Biochemist: The site on the nickel metallochaperone HypA from Dethiobacter alkaliphilus is largely helical and mixes greasy side chains with polar and acidic ones. How can a nanobody shield the greasy ones without burying the others unpaired?

The target sequence: MHELSLISEVIEQVSRDACERGIEKVNSVTLTIGSLSHVQPDSLQFCFDLAKQQTILHDAALEIIKKEGNQLEIVEYEGEQAHGEHSC

The starting nanobody: EVQLVESGGGLVQPGGSLRLSCAASGGTFSDNIMGWFRQAPGKEREFVAAISIELGLTAYADSVKGRFTISADNSKNTAYLQMNSLKPEDTAVYYCAKLNLAGYIDWGQGTLVTVSS

Predicted structure:
Amino acid sequence: MHELSLISEVIEQVSRDACERGIEKVNSVTLTIGSLSHVQPDSLQFCFDLAKQQTILHDAALEIIKKEGNQLEIVEYEGEQAHGEHSC
Amino acid sequence: EVQLVESGGGLVQPGGSLRLSCAASGGTFSDNIMGWFRQAPGKEREFVAAISIELGLTAYADSVKGRFTISADNSKNTAYLQMNSLKPEDTAVYYCAKLNLAGYIDWGQGTLVTVSS
């Protein structure tokens, strides 16, 4: 399991939820990573900046917060509502 | 063990151009995700550009979009950064980065780019 696979799942989940809520552009994503995981923050950032291209997250900033535990979780994301027609 | 050999840094006047190269050797490569970061004096290291030939993706920091172009030659495990329209604020040590199989970044030693009249 690699940071690219983790980040791809984050982007997919955020994109799906944003579409259901009528959000057309994501401006930020906040993740927590467990202090016991071997997930590297710099590697997540590298993968996020590459994988977000051609998605509604293309302009988004990624914030990573370390917490106790061993899991990666999406804490929140912030985006802009659609002003007209949109589709998932 | 992966070794990253950077070249192409130097002193250039504002508006000038430089091309950086980073050749990766040794180690095992599963995907050629390569990129560039830079660190100016007194600042934290910041992302500049990344490329994956296999995914067909490139990414750039907003501060360099339209001026810098990243490319790669997978047969040589080499990434290139073409830097055009250079500005004094582009002055930094530029580090090549490669994502390894374990999910860590292998870093080059850095090449200094100075943009000054």

Structural biologist: Every structure and outcome here is a computed prediction, with no experiment behind it. Numbering runs sequentially along each chain, without an antibody scheme. The starting nanobody is our baseline, and it has no reliable bound pose.

Biochemist: What do L99A and A102W do in the binder's CDR3?

Structural biologist: They are predicted to be deleterious. One side chain shrinks and the other grows, but neither design docks convincingly, so contacts cannot say why.

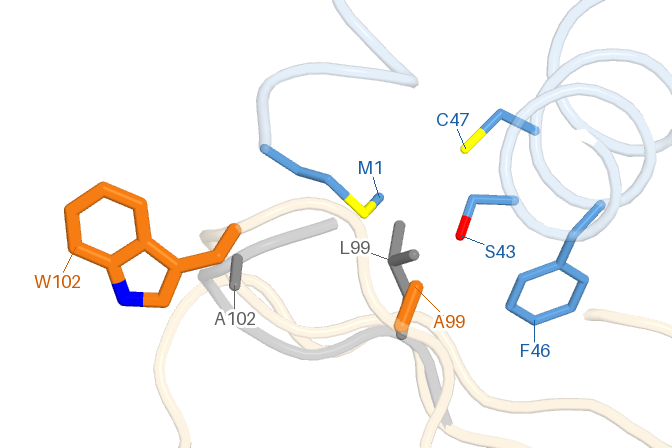
L99A and A102W near target Met1, Ser43, Phe46 and Cys47, with old side chains gray, new ones orange and target residues blue. Here and below, any dashes link polar atoms that lie close in one sampled model; the text counts only contacts that most of the models share.

Biochemist: And S52L in CDR2 with I105E in CDR3?

Structural biologist: That design underperforms in silico. It adds a hydrophobic group to one loop and a charge to the other, and its placement stays uncertain.

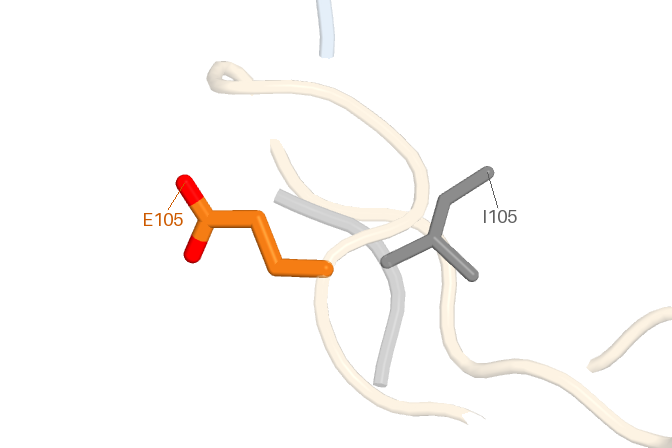
I105E, with the old binder laid onto the new pose and no target residue close enough to draw.

Biochemist: What about G35I in CDR1 and L55R in CDR2?

Structural biologist: Predicted affinity decreases. Both add bulk, and arginine brings a positive charge, but there is no trustworthy interface to interpret.

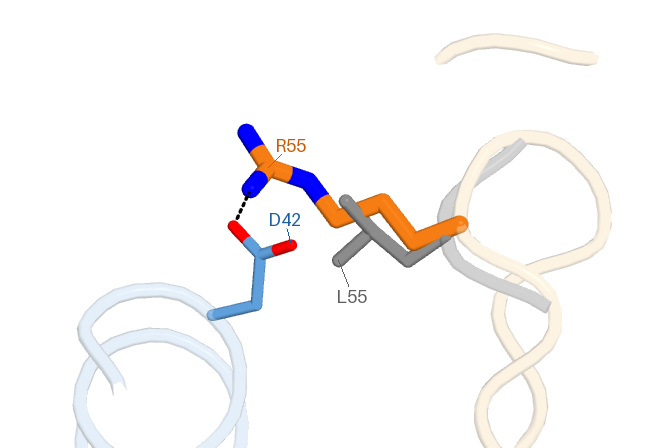
L55R near target Asp42, with the old binder laid onto the new pose.

Biochemist: Suppose CDR3 takes A102G and Y104W?

Structural biologist: The pair is predicted to be harmful. A more flexible backbone and a larger ring leave the pose unresolved, and the starting sequence remains the baseline.

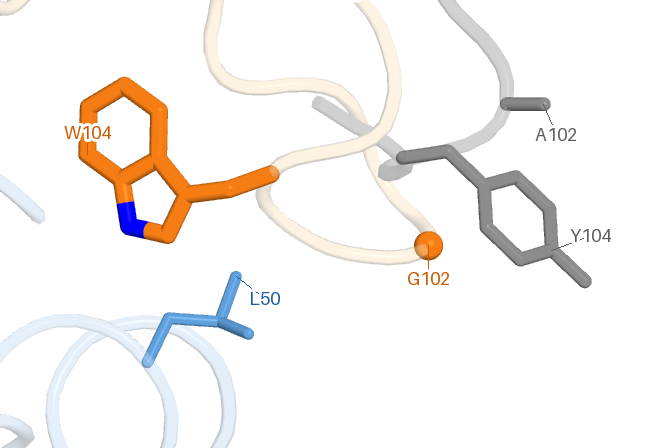
Y104W and A102G near target Leu50, with the old binder laid onto the new pose.

Biochemist: How about I33V in CDR1 with L99I in CDR3?

Structural biologist: These are predicted to be beneficial, and both enter the baseline. A credible pose appears, with Val33 against the target's Met1, Leu4, Phe46 and Leu50, and Ile99 against its Met1, Ser43 and Phe46. Valine is a carbon smaller than isoleucine, while isoleucine branches nearer the backbone than leucine. I infer a better fit to this hydrophobic patch, though this design cannot divide the credit.

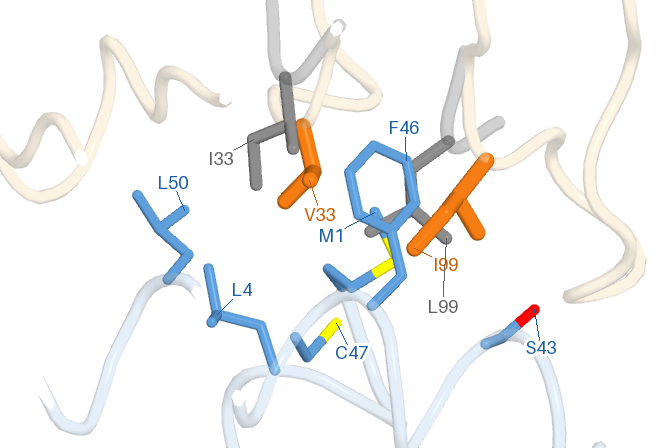
I33V and L99I with target Met1, Leu4, Ser43, Phe46, Cys47 and Leu50.

Biochemist: What follows from L57S in CDR2 and Y104L in CDR3?

Structural biologist: They are expected to reduce affinity sharply. In the baseline, Leu57 rests on target Leu50, and Tyr104 both packs against and hydrogen-bonds to target Gln40. Serine offers little hydrophobic surface and leucine has no polar group, so either might explain why the pose becomes unreliable.

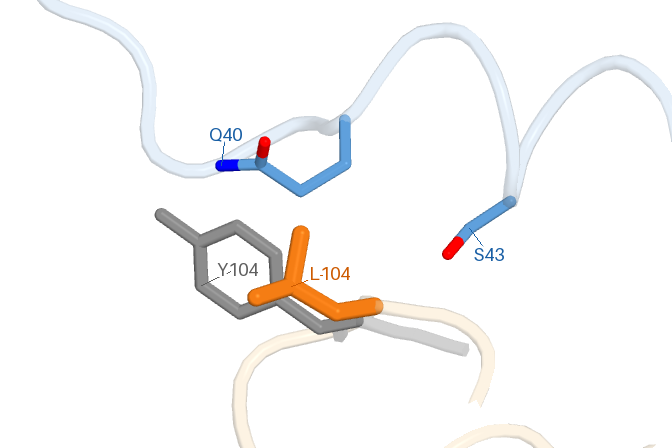
Y104L beside target Gln40 and Ser43.

Biochemist: And V33K together with I51M in CDR2?

Structural biologist: This design underperforms badly in silico, with no dependable pose. Lysine puts a long, charged chain where Val33 meets the hydrophobic patch, whereas Ile51 only grazes target Leu50. I suspect the lysine, but the two are not separated.

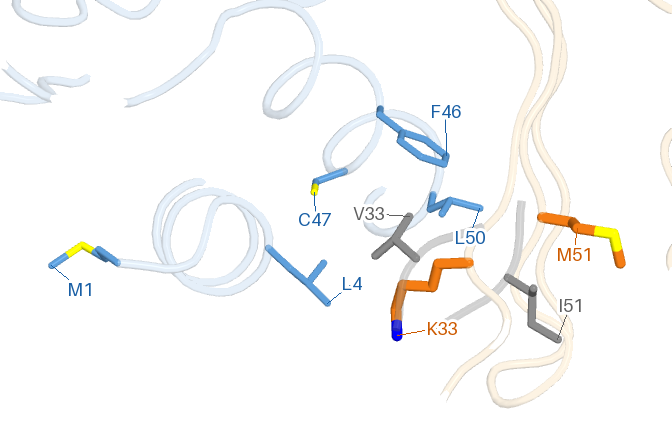
V33K and I51M with target Met1, Leu4, Phe46, Cys47 and Leu50.

Biochemist: What if CDR2 carries I51L and S52G?

Structural biologist: Predicted affinity falls. Leu51 brushes target Leu50 just as isoleucine does. Ser52 lightly touches the target's Leu4 and Leu50, but glycine keeps only the Leu50 contact. That loss, or a looser loop, may be the cost.

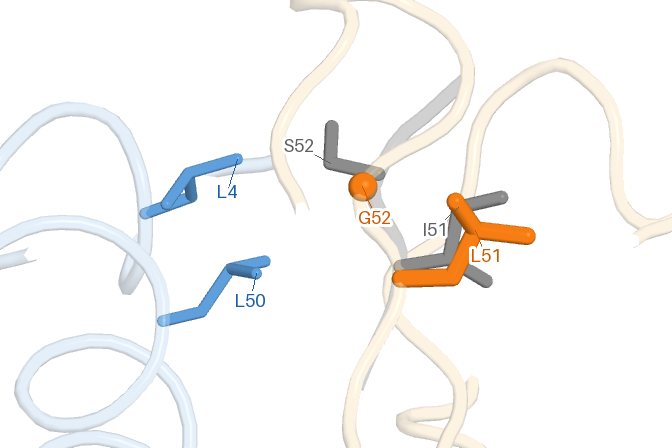
S52G and I51L near target Leu4 and Leu50.

Biochemist: And S52N alone?

Structural biologist: It is expected to enhance affinity, and it joins the baseline. Asn52 gives up serine's faint touch on target Leu50 but sits firmly against Leu4, plausibly because it reaches farther. Elsewhere, binder Asp31 gains a hydrogen bond to the backbone of target Met1, and binder Leu57 gains packing with target Ala51.

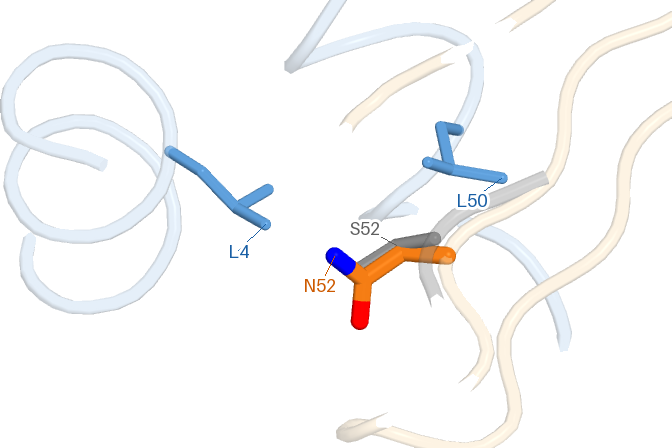
S52N near target Leu4 and Leu50.

Biochemist: How do V33L and I99L fare?

Structural biologist: They are predicted to be strongly deleterious. Val33 and Ile99 both press on the target's Met1 and Phe46, and with leucines there the binder has no settled placement. The chemistry stays hydrophobic, which suggests that shape matters: both positions lose the branch next to the backbone.

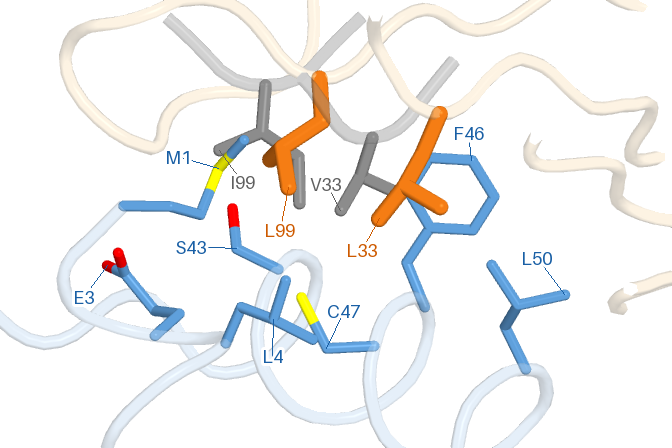
I99L and V33L with target Met1, Glu3, Leu4, Ser43, Phe46, Cys47 and Leu50.

Biochemist: What about V33I with I99M?

Structural biologist: Predicted affinity drops steeply, and the pose again becomes uncertain. Isoleucine restores the starting bulk at 33, while methionine is unbranched and flexible. Either could upset the fit around the target's Met1 and Phe46.

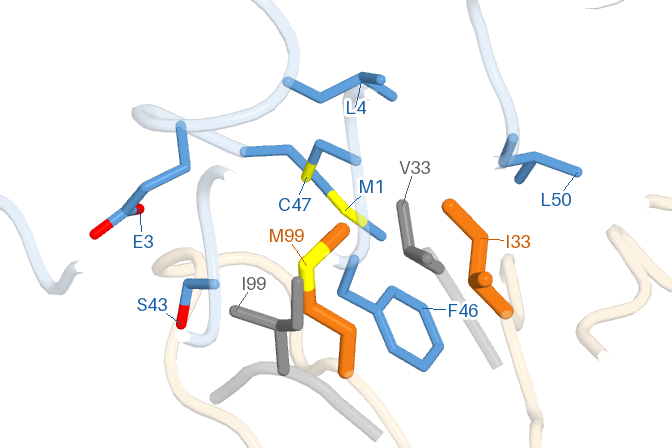
I99M and V33I with target Met1, Glu3, Leu4, Ser43, Phe46, Cys47 and Leu50.

Biochemist: What happens with A102P and Y104F?

Structural biologist: They are predicted to be very harmful, leaving no convincing pose. Ala102 only skims target His38, but proline constrains the backbone. Phenylalanine keeps the ring of Tyr104 and lacks the hydroxyl that presumably bonds to target Gln40. Both are plausible causes.

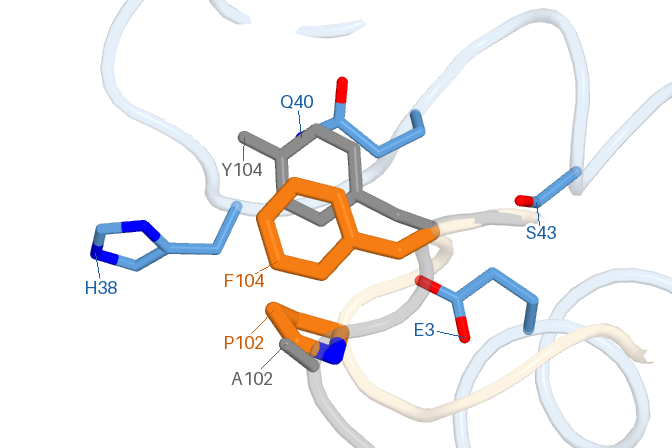
A102P and Y104F laid onto the earlier design's pose, with target Glu3, His38, Gln40 and Ser43.

Biochemist: And Y104Q by itself?

Structural biologist: It underperforms by a wide margin in silico. Gln104 still lies against target Gln40, but the hydrogen bond is gone, as is the one from binder Asp31 to target Met1. Polarity alone seems insufficient; tyrosine's rigid ring may hold its hydroxyl where it is needed.

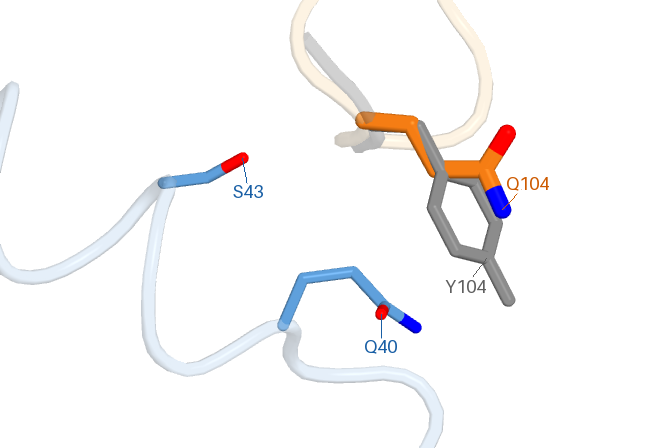
Y104Q beside target Gln40 and Ser43.

Biochemist: What do N32A in CDR1 and L101D in CDR3 do?

Structural biologist: Together they are predicted to be helpful, and both go into the baseline. The contacts do not explain it. Asn32 has only a glancing contact with target Met1, and Ala32, Leu101 and Asp101 have no persistent ones. The binder even loses Asp31's hydrogen bond to Met1 and Leu57's packing on Ala51, so those appear dispensable.

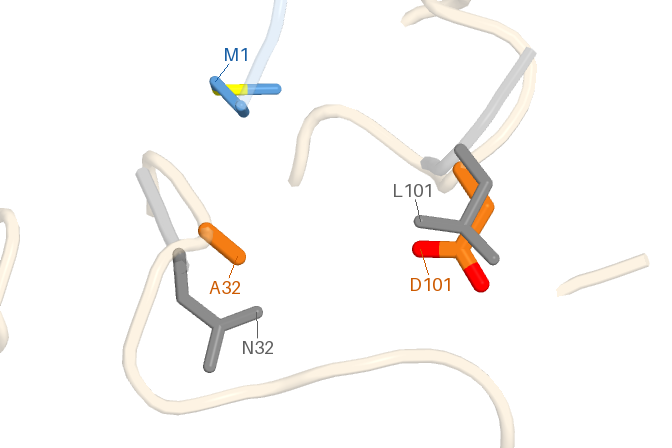
N32A and L101D with target Met1.

Biochemist: What does I99L do on its own?

Structural biologist: It is expected to reduce affinity greatly. Ile99 nestles against the target's Met1, Ser43 and Phe46, yet its isomer leucine yields no reliable pose. This isolates position 99 and suggests that the placement of its branch matters.

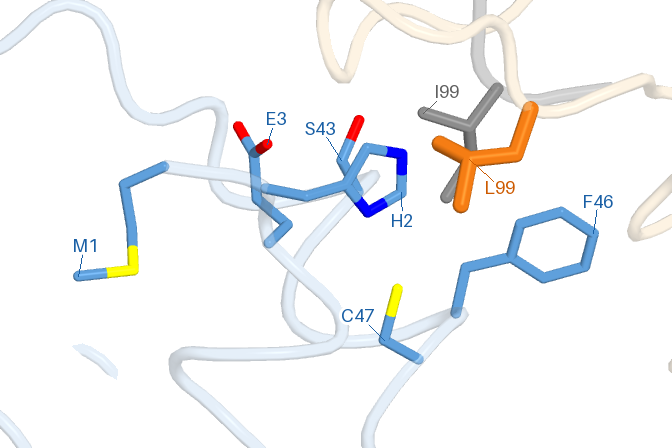
I99L with target Met1, His2, Glu3, Ser43, Phe46 and Cys47.

Biochemist: And G35L with A97I in CDR3?

Structural biologist: Predicted affinity decreases markedly, and the pose is no longer credible. Gly35 just reaches target Phe46, and Ala97 packs against it. Larger side chains probably crowd out that ring, though either substitution could be responsible.

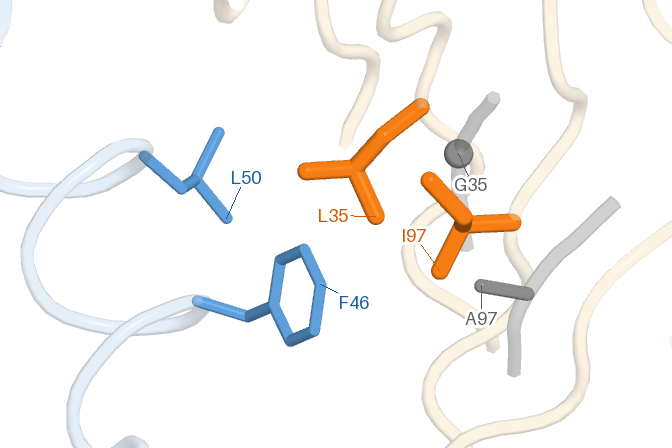
A97I and G35L near target Phe46 and Leu50.

Biochemist: Which design comes out best overall?

Structural biologist: The one carrying N32A, I33V, S52N, L99I and L101D. It far outperforms the start in silico and has a confidently modelled interface.

Its sequence: EVQLVESGGGLVQPGGSLRLSCAASGGTFSDAVMGWFRQAPGKEREFVAAINIELGLTAYADSVKGRFTISADNSKNTAYLQMNSLKPEDTAVYYCAKINDAGYIDWGQGTLVTVSS

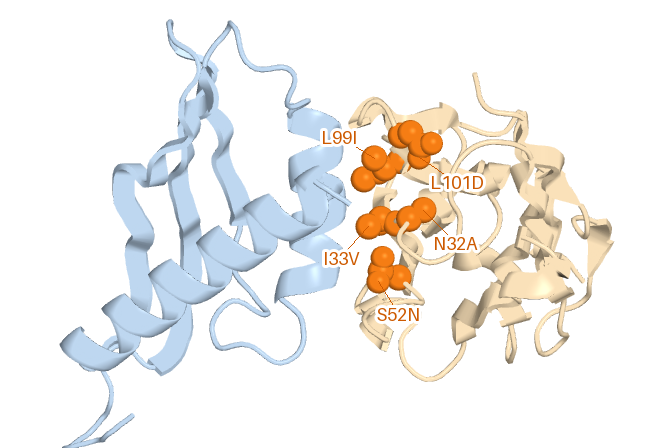
The whole final complex, with the target pale blue, the binder pale orange and side chains that differ from the start as orange spheres.

Biochemist: So what does this target want from a binder?

Structural biologist: The predictions favor close hydrophobic cover for the target's Met1, Leu4, Phe46 and Leu50. Compact, beta-branched Val33 and Ile99 form the binder's core. Its Ala97, Ile105 and framework Phe37 and Phe47 also surround Phe46, with Ile105 extending to target Asp42 and Ser43. In CDR2, Ala50, Leu57 and Ala59 cover target Leu50, while Asn52 and Leu55 meet Leu4.

At the polar edge, they favor Tyr104 hydrogen-bonding to target Gln40, with the backbone of binder Gly103 bonding to target Ser43. Binder Ala32 and Asp101 are favored as a pair, for reasons that remain unclear.

The clearest things to avoid are leucine at 99 and glutamine at 104. Paired substitutions also argue, less directly, against a larger or charged residue at 33, bulk at 35 and 97, and glycine at 52. Here the predictions favor a side chain's exact shape over extra hydrophobic bulk.